Editing a nanobody against a bacterial cupin

The target is a bacterial quercetin dioxygenase-like cupin family protein.

Target sequence: MPDVATALANVPDHEIEQTSWGRLVWMVSGRLGNSTTMTVGRCYIEPGQHNPRHYHPNCDEVLHVLRGTIEHSFDDDSVRMSAGDTISIPQGVFHNARNVGPDTAVFVISFSSADRQVVGED

Starting nanobody, numbered sequentially along the chain: EVQLVESGGGLVQAGESLRLSCAASGSIVSAGNNGWYRQPPGKQREGVAAITKNGKALYAESVKGRFAISKANAKNTVYLQMNSLRPEDTAVYYCKVFIDYLEYWGQGTQVTVSS

Predicted complex (target, then binder):
Amino acid sequence: MPDVATALANVPDHEIEQTSWGRLVWMVSGRLGNSTTMTVGRCYIEPGQHNPRHYHPNCDEVLHVLRGTIEHSFDDDSVRMSAGDTISIPQGVFHNARNVGPDTAVFVISFSSADRQVVGED
Amino acid sequence: EVQLVESGGGLVQAGESLRLSCAASGSIVSAGNNGWYRQPPGKQREGVAAITKNGKALYAESVKGRFAISKANAKNTVYLQMNSLRPEDTAVYYCKVFIDYLEYWGQGTQVTVSS
């Protein structure tokens, strides 16, 4: 039986991944021990910066923008997204986000695997 | 430790101009991603202008054409020229520098625009 104390992802338990373009904050994953089926994180991208293009070989991704404006690539296409917008990214689709505004871009990312895998474009 | 100190805020009338300065105690402006944020009364902090290490300037739509961000690398200083000020520009203005995986913030300077 799961209980609320085990289910809560406290802020001190978050895994922070610092990057040259911002940061990722992992809140739920297999690595954190609080899910066997999902990964959930929050992504921060600095003005004018972007994360590298990549795809996930083992899961779908849902990305929901909380703040700022991004240009989000989707294979050979792209879309502008701002706060409130959501995109569903199928397994195997190359994608990334470029922050095109002066504010820090913040979005929630969730994945249909507790062990998210990443393959870079190169 | 690196510190950022904003200056140049104050009380002005609508239509007037102000120039904000942000002096860094370390040599971080030339290689950093530099920006100005503001927090209006009762609202969340929002990005206003940014200048990347390569000199690309980005602006919020609400200030585009009225505000100009610039930097003086030799002085380790970032500027925000604010022209044609409006009452809705009233806020505490913060500078921020992001460099080498770290972000640095100033303490803020008050700008008040009366109608």

All structures and binding changes here are a computational model's predictions, not experimental observations.

The first mutant is L58D/Y59T/F98L/Y101W. In the template, meaning the best design so far, L58 rests on target P47, G101 and P102, and Y59 grazes P102. Binder F98 covers target S20, W21, G22 and E46, while Y101 lies along target Q18, T19 and S20. Introducing these edits greatly decreases predicted affinity. No reliable pose emerges, so the cause is uncertain, though aspartate is a poor partner for nonpolar proline rings.

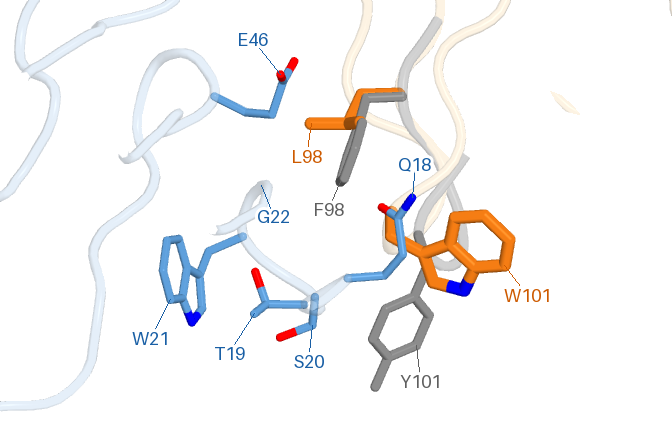
Y101W and F98L overlaid on the template's pose near target Q18 to G22, with old side chains gray, new ones orange and target residues blue. These views use one predicted model apiece and draw its polar contacts as dashes; the discussion ignores those that don't recur across predictions.

In N33Q/L58N/K96R/Y101E, positions 58 and 101 change alongside N33, which grazes target Q49, and K96, which forms a salt bridge with target E46 and a hydrogen bond to T104. This mutant's predicted binding falls far short of the template's. It cannot be placed with confidence, and no single edit can be blamed.

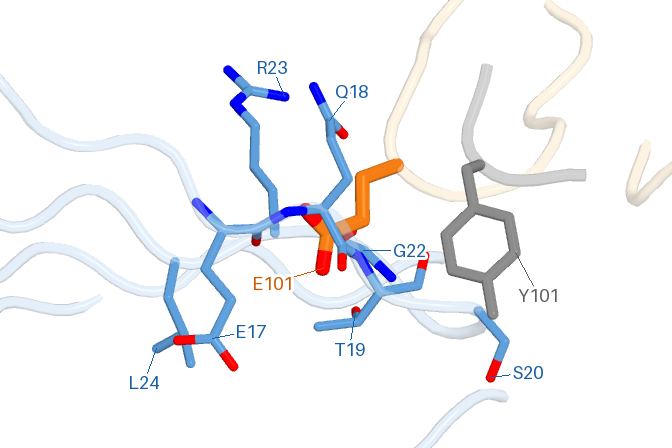
Y101E overlaid on the template's pose near target Q18, T19 and S20.

L58Y/F98M/Y101K/E103L replaces three packing residues and E103, which pairs with target R23 but sits near the like-charged E46. Relative to the template, the modelled association is much weaker. The binding geometry is uncertain; disturbing several contacts at once may be the cause.

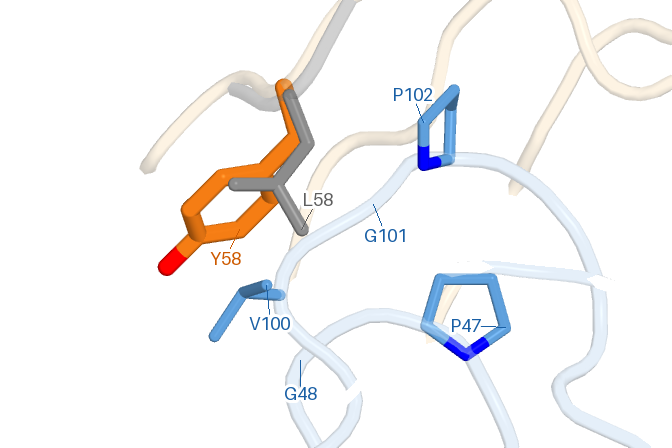
L58Y overlaid on the template's pose near target P47, G101 and P102.

N33H/A50I/F98S/Y101H alters the light contact with target Q49, both aromatics beside target S20, and A50, which nestles against target P47 and P102. With these edits in place, predicted binding falls steeply. There is no dependable pose, but isoleucine may crowd the prolines, and serine offers little of phenylalanine's surface.

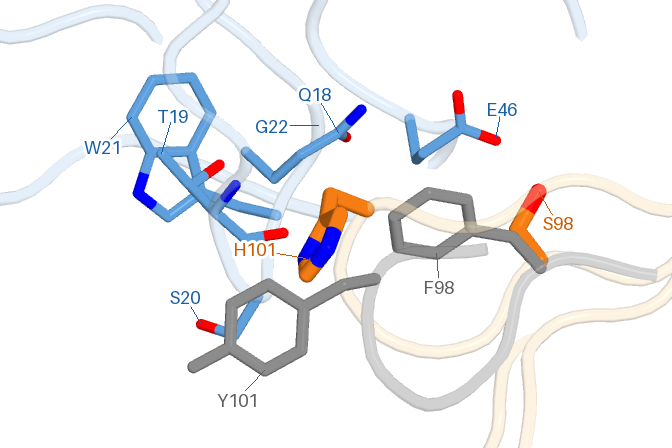
Y101H and F98S overlaid on the template's pose near target Q18 to G22 and E46.

N33W/A50K/L58F/K96Y puts larger residues at positions facing target Q49, P47, P102 and E46. Introducing them sharply decreases computed affinity. The complex is unresolved, with crowding and loss of the positive charge opposite target E46 both plausible causes.

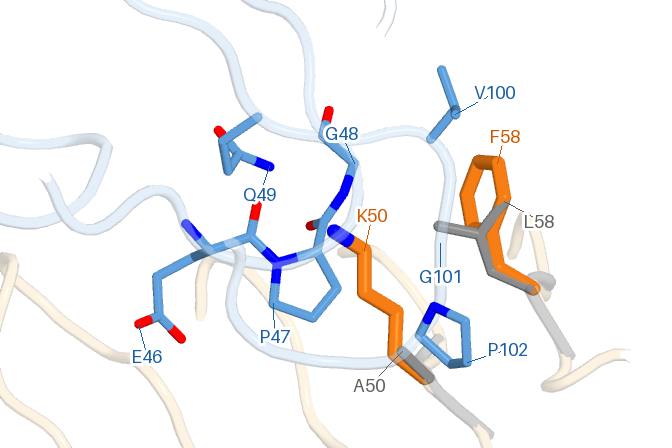
L58F and A50K overlaid on the template's pose near target P47, G101 and P102.

Y101E alone replaces the CDR3 tyrosine lying along target Q18, T19 and S20. This mutant outperforms the template in predicted binding and becomes the new template. Glutamate packs only against target T19, so the contacts do not explain the gain. The result suggests that the loss with N33Q/L58N/K96R/Y101E comes from among its other edits.

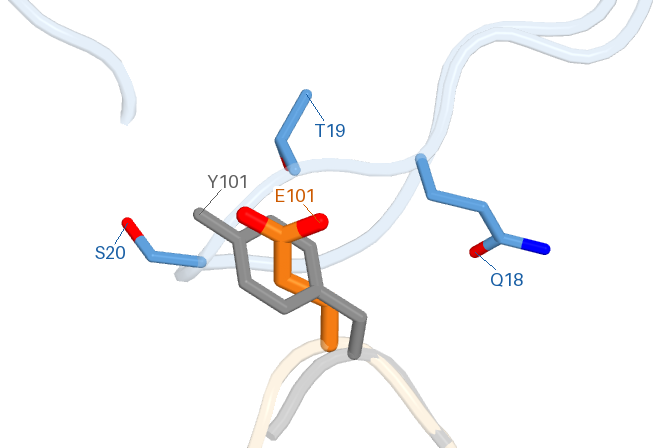
Y101E beside target Q18, T19 and S20.

Next comes N33I/A57T/L58F/E101A. Binder N33 now hydrogen-bonds to target Q49, A57 has no lasting contact, L58 rests on the target prolines, and E101 meets target T19. Relative to the template, the predicted association is about the same, and the edits are dropped. I33 packs against target P47 and Q49, F58 trades target P47 for G48 and V100, and A101 only brushes the surface. Binder Y37 gains a hydrogen bond to the target T104 backbone. Gains and losses may cancel.

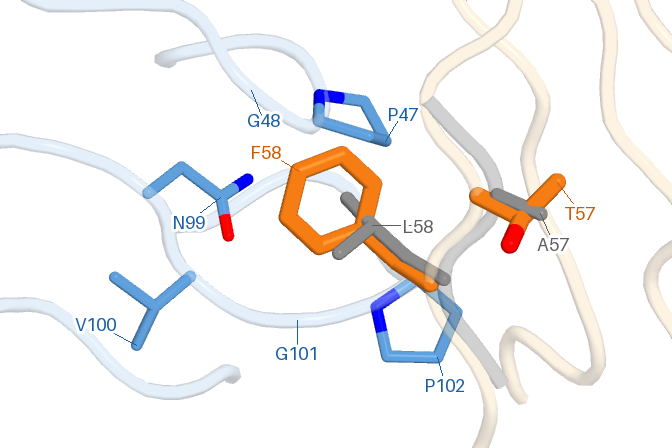
L58F and A57T, with target P47, G48 and N99 to P102.

N33I/K53P/K56V/L102K again replaces the partner of target Q49, along with three residues lacking stable contacts. With these edits in place, predicted binding rises, and all four enter the template. I33 again lies against target P47 and Q49, and binder Y37 again bonds to the target T104 backbone. Nonpolar packing against proline is a plausible reason, but the other edits may contribute.

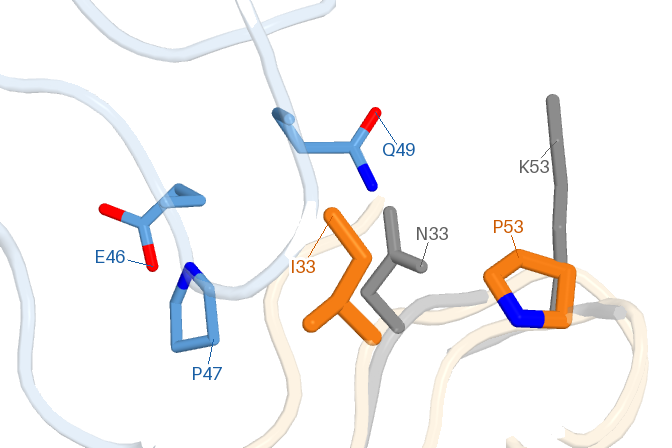
N33I and K53P, with target E46, P47 and Q49.

A50Y/L58M/Y59M/E101S changes three CDR2 residues around target P102, plus E101, which now touches target Q18 and T19. Introducing this set greatly decreases expected affinity. No trustworthy pose results; tyrosine may be too large for the space alanine fills.

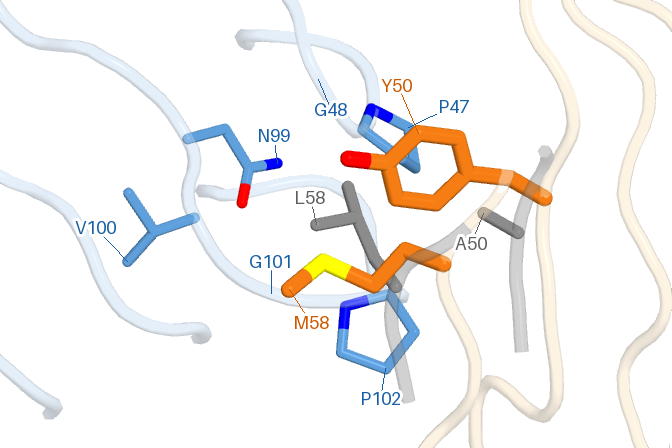
A50Y and L58M overlaid on the template's pose near target P47, G101 and P102.

I33L/F98I/E101I/E103I edits the residues on target P47 and Q49, on S20 to G22, and on Q18 and T19, plus the glutamate near target E46. This mutant underperforms the template in modelled binding by a wide margin. L33 shifts to target E46 and P47, I98 keeps only E46, I101 keeps only Q18, and I103 has no stable contact. Binder Y37 switches its hydrogen bond from target T104 to D103. Uncovering target S20 to G22 probably contributes to the loss.

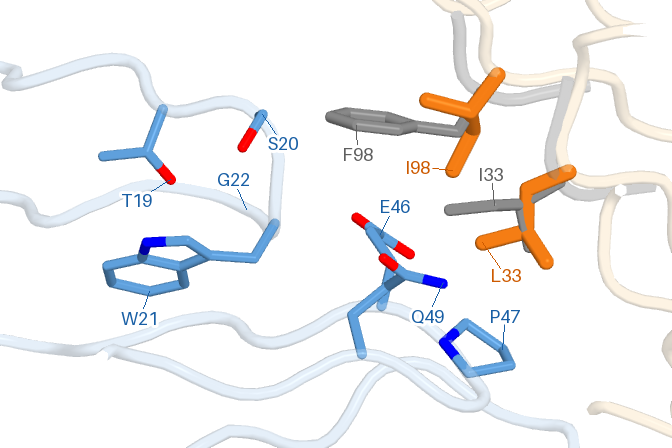
F98I and I33L beside target S20 to G22, E46, P47 and Q49.

V29I enlarges a CDR1 residue with no lasting target contact. Relative to the template, it hardly alters the predicted association and is not kept. Isoleucine also stays off the target, which likely explains the result.

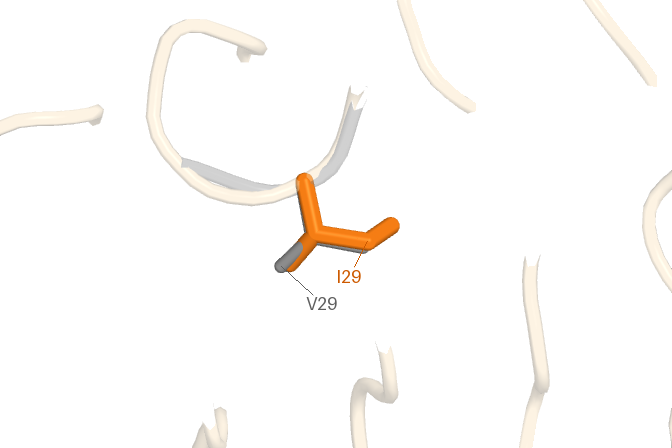
V29I, with no target residue close enough to draw.

In I33M/T52Y/K96H/E101Y, the old I33 lies on target P47 and Q49, T52 skims P47 to Q49, K96 holds E46 and T104, and E101 meets Q18 and T19. With these edits in place, computed binding falls sharply. No pose is reliable. Histidine, being mostly neutral, probably cannot sustain the salt bridge, and restoring Y101 reverses an earlier gain.

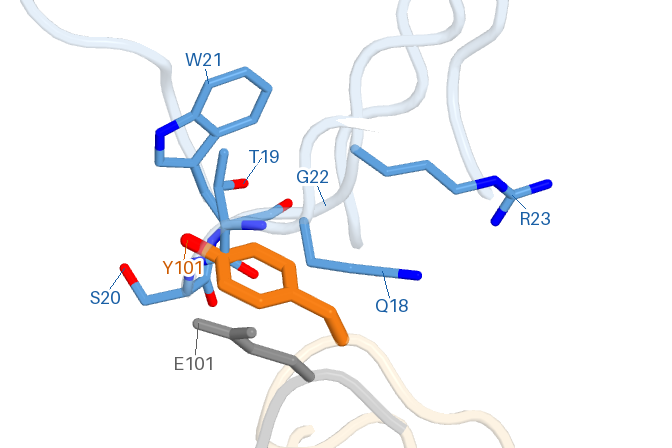
E101Y overlaid on the template's pose near target Q18 to R23.

I99V trims a CDR3 residue that has no stable contact with the target. Introducing it leaves predicted affinity essentially unchanged, and the template stands. Valine makes no lasting contact either, so the missing carbon probably matters little.

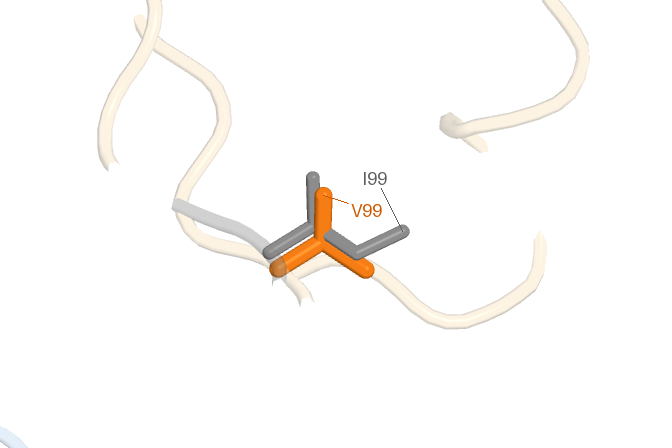
I99V, with no target residue near enough to show.

F98H alone changes the ring covering target S20, W21, G22 and E46. This mutant underperforms the template in predicted binding. Histidine retains only target E46, which binder I33 now also touches, and binder Y37 moves its hydrogen bond from target T104 to D103. Like isoleucine before it, the smaller, more polar ring apparently cannot cover the loop as phenylalanine does.

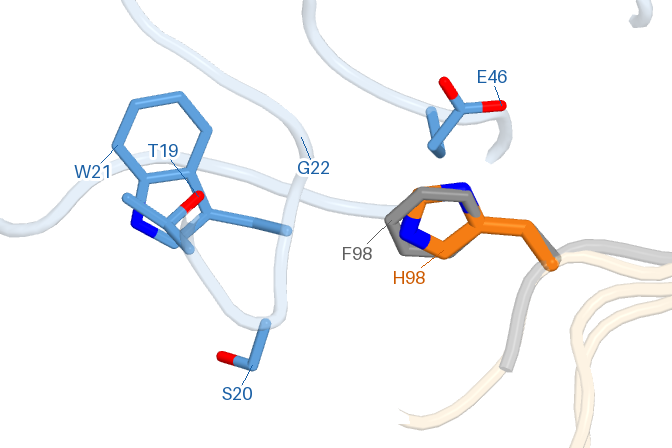
F98H beside target S20, W21, G22 and E46.

G55D/V56T/A57T/E101A changes three CDR2 residues without stable contacts and the glutamate on target Q18 and T19. Relative to the template, the modelled association is much the same, and nothing carries forward. The CDR2 residues remain off the target, and A101 just grazes target Q18 and T19, suggesting that these positions are tolerant.

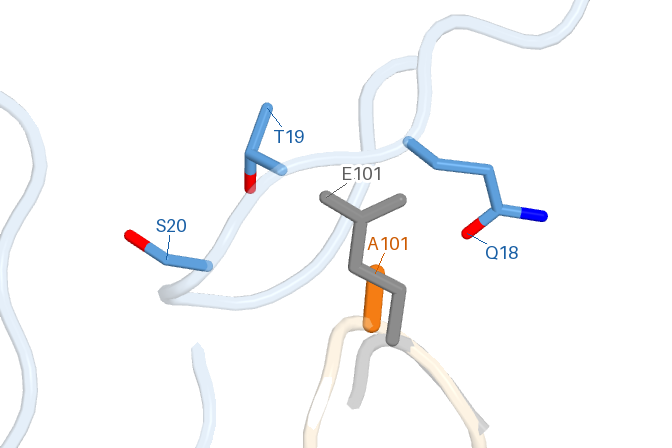
E101A beside target Q18, T19 and S20.

E101A by itself shortens the side chain touching target Q18 and T19. With it in place, predicted binding stays level, so the template keeps glutamate. Alanine still meets target Q18, and the negative charge appears dispensable.

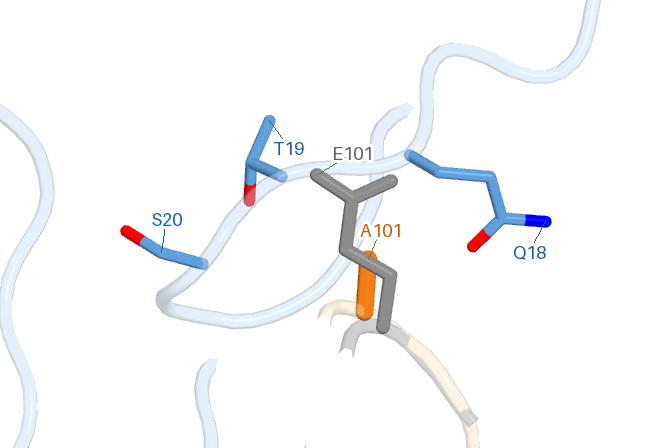
The single edit E101A with target Q18, T19 and S20.

E101T swaps the same glutamate, on target Q18 and T19, for a small polar residue. Introducing it leaves expected affinity about unchanged, and it is not adopted. Threonine also packs against target Q18. The earlier gain from Y101E may therefore owe more to removing tyrosine than to adding glutamate.

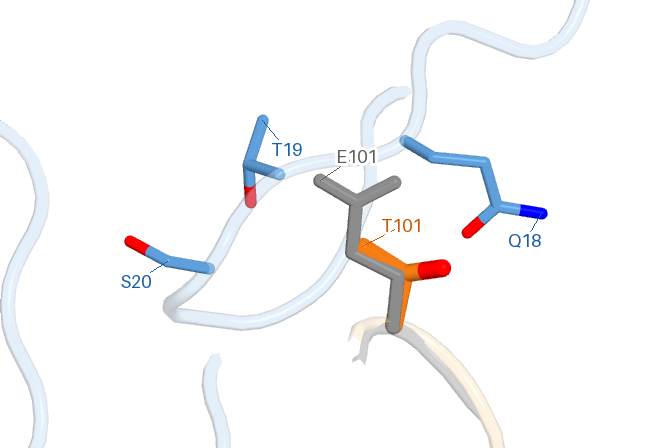
E101T beside target Q18, T19 and S20.

T52D/Y59F/K96R/E101G alters light contacts with target P47 to Q49 and P102, the lysine holding target E46 and T104, and the glutamate on target Q18 and T19. This mutant's predicted binding trails the template's. D52, F59 and G101 only brush the target. R96 keeps the salt bridge but loses the bond to target T104. Binder Y37 switches from T104 to target D103, and binder G47 loses its backbone bond to D103. Arginine may unsettle this network, though no mutant isolates it.

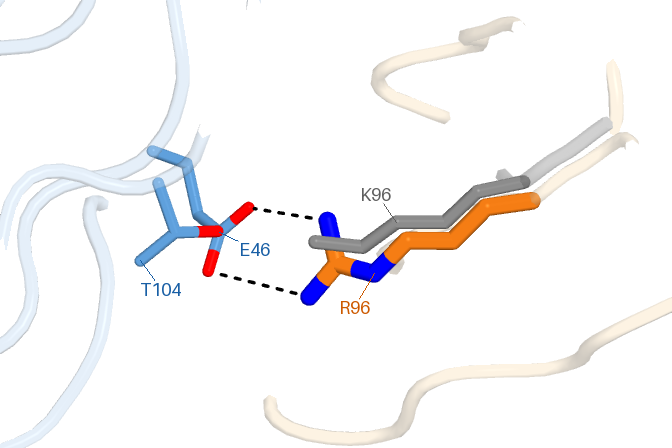
K96R beside target E46 and T104.

The best design overall is N33I/K53P/K56V/Y101E/L102K. It is predicted to bind far better than the starting nanobody, with moderate confidence in the modelled interface.

Final sequence: EVQLVESGGGLVQAGESLRLSCAASGSIVSAGINGWYRQPPGKQREGVAAITPNGVALYAESVKGRFAISKANAKNTVYLQMNSLRPEDTAVYYCKVFIDEKEYWGQGTQVTVSS

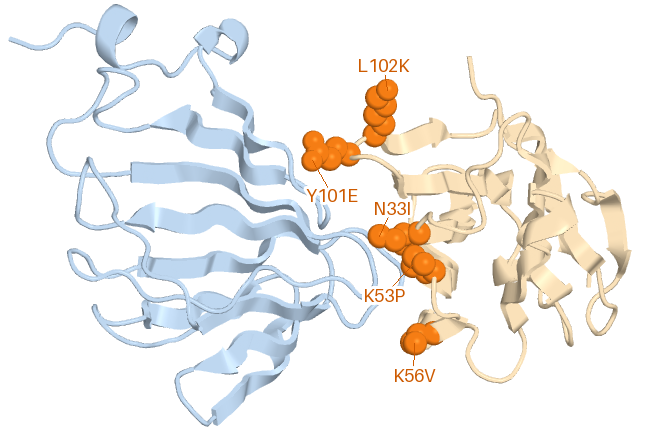
The final complex, with the target pale blue, the binder pale orange and side chains that differ from the start as orange spheres.

For this target, the predictions favor phenylalanine at binder position 98, covering target S20 to G22, and lysine at 96, linking target E46 and T104. Around target P47 and P102 they favor nonpolar side chains: isoleucine at 33, a small alanine at 50 and leucine at 58, where phenylalanine also seems tolerated. Of these positions, only 98 is tested alone. The unedited framework supplies hydrogen bonds from Y37 to target T104, and backbone bonds from R45 to target R67 and G47 to target D103.

At binder position 101, glutamate, alanine and threonine serve about equally, while tyrosine is disfavored. Conservative edits at 29 and 99 offer no predicted gain. The predictions argue against shrinking F98 and, less directly, against replacing K96, adding bulk at 50 or disturbing the hydrogen bonds to target T104.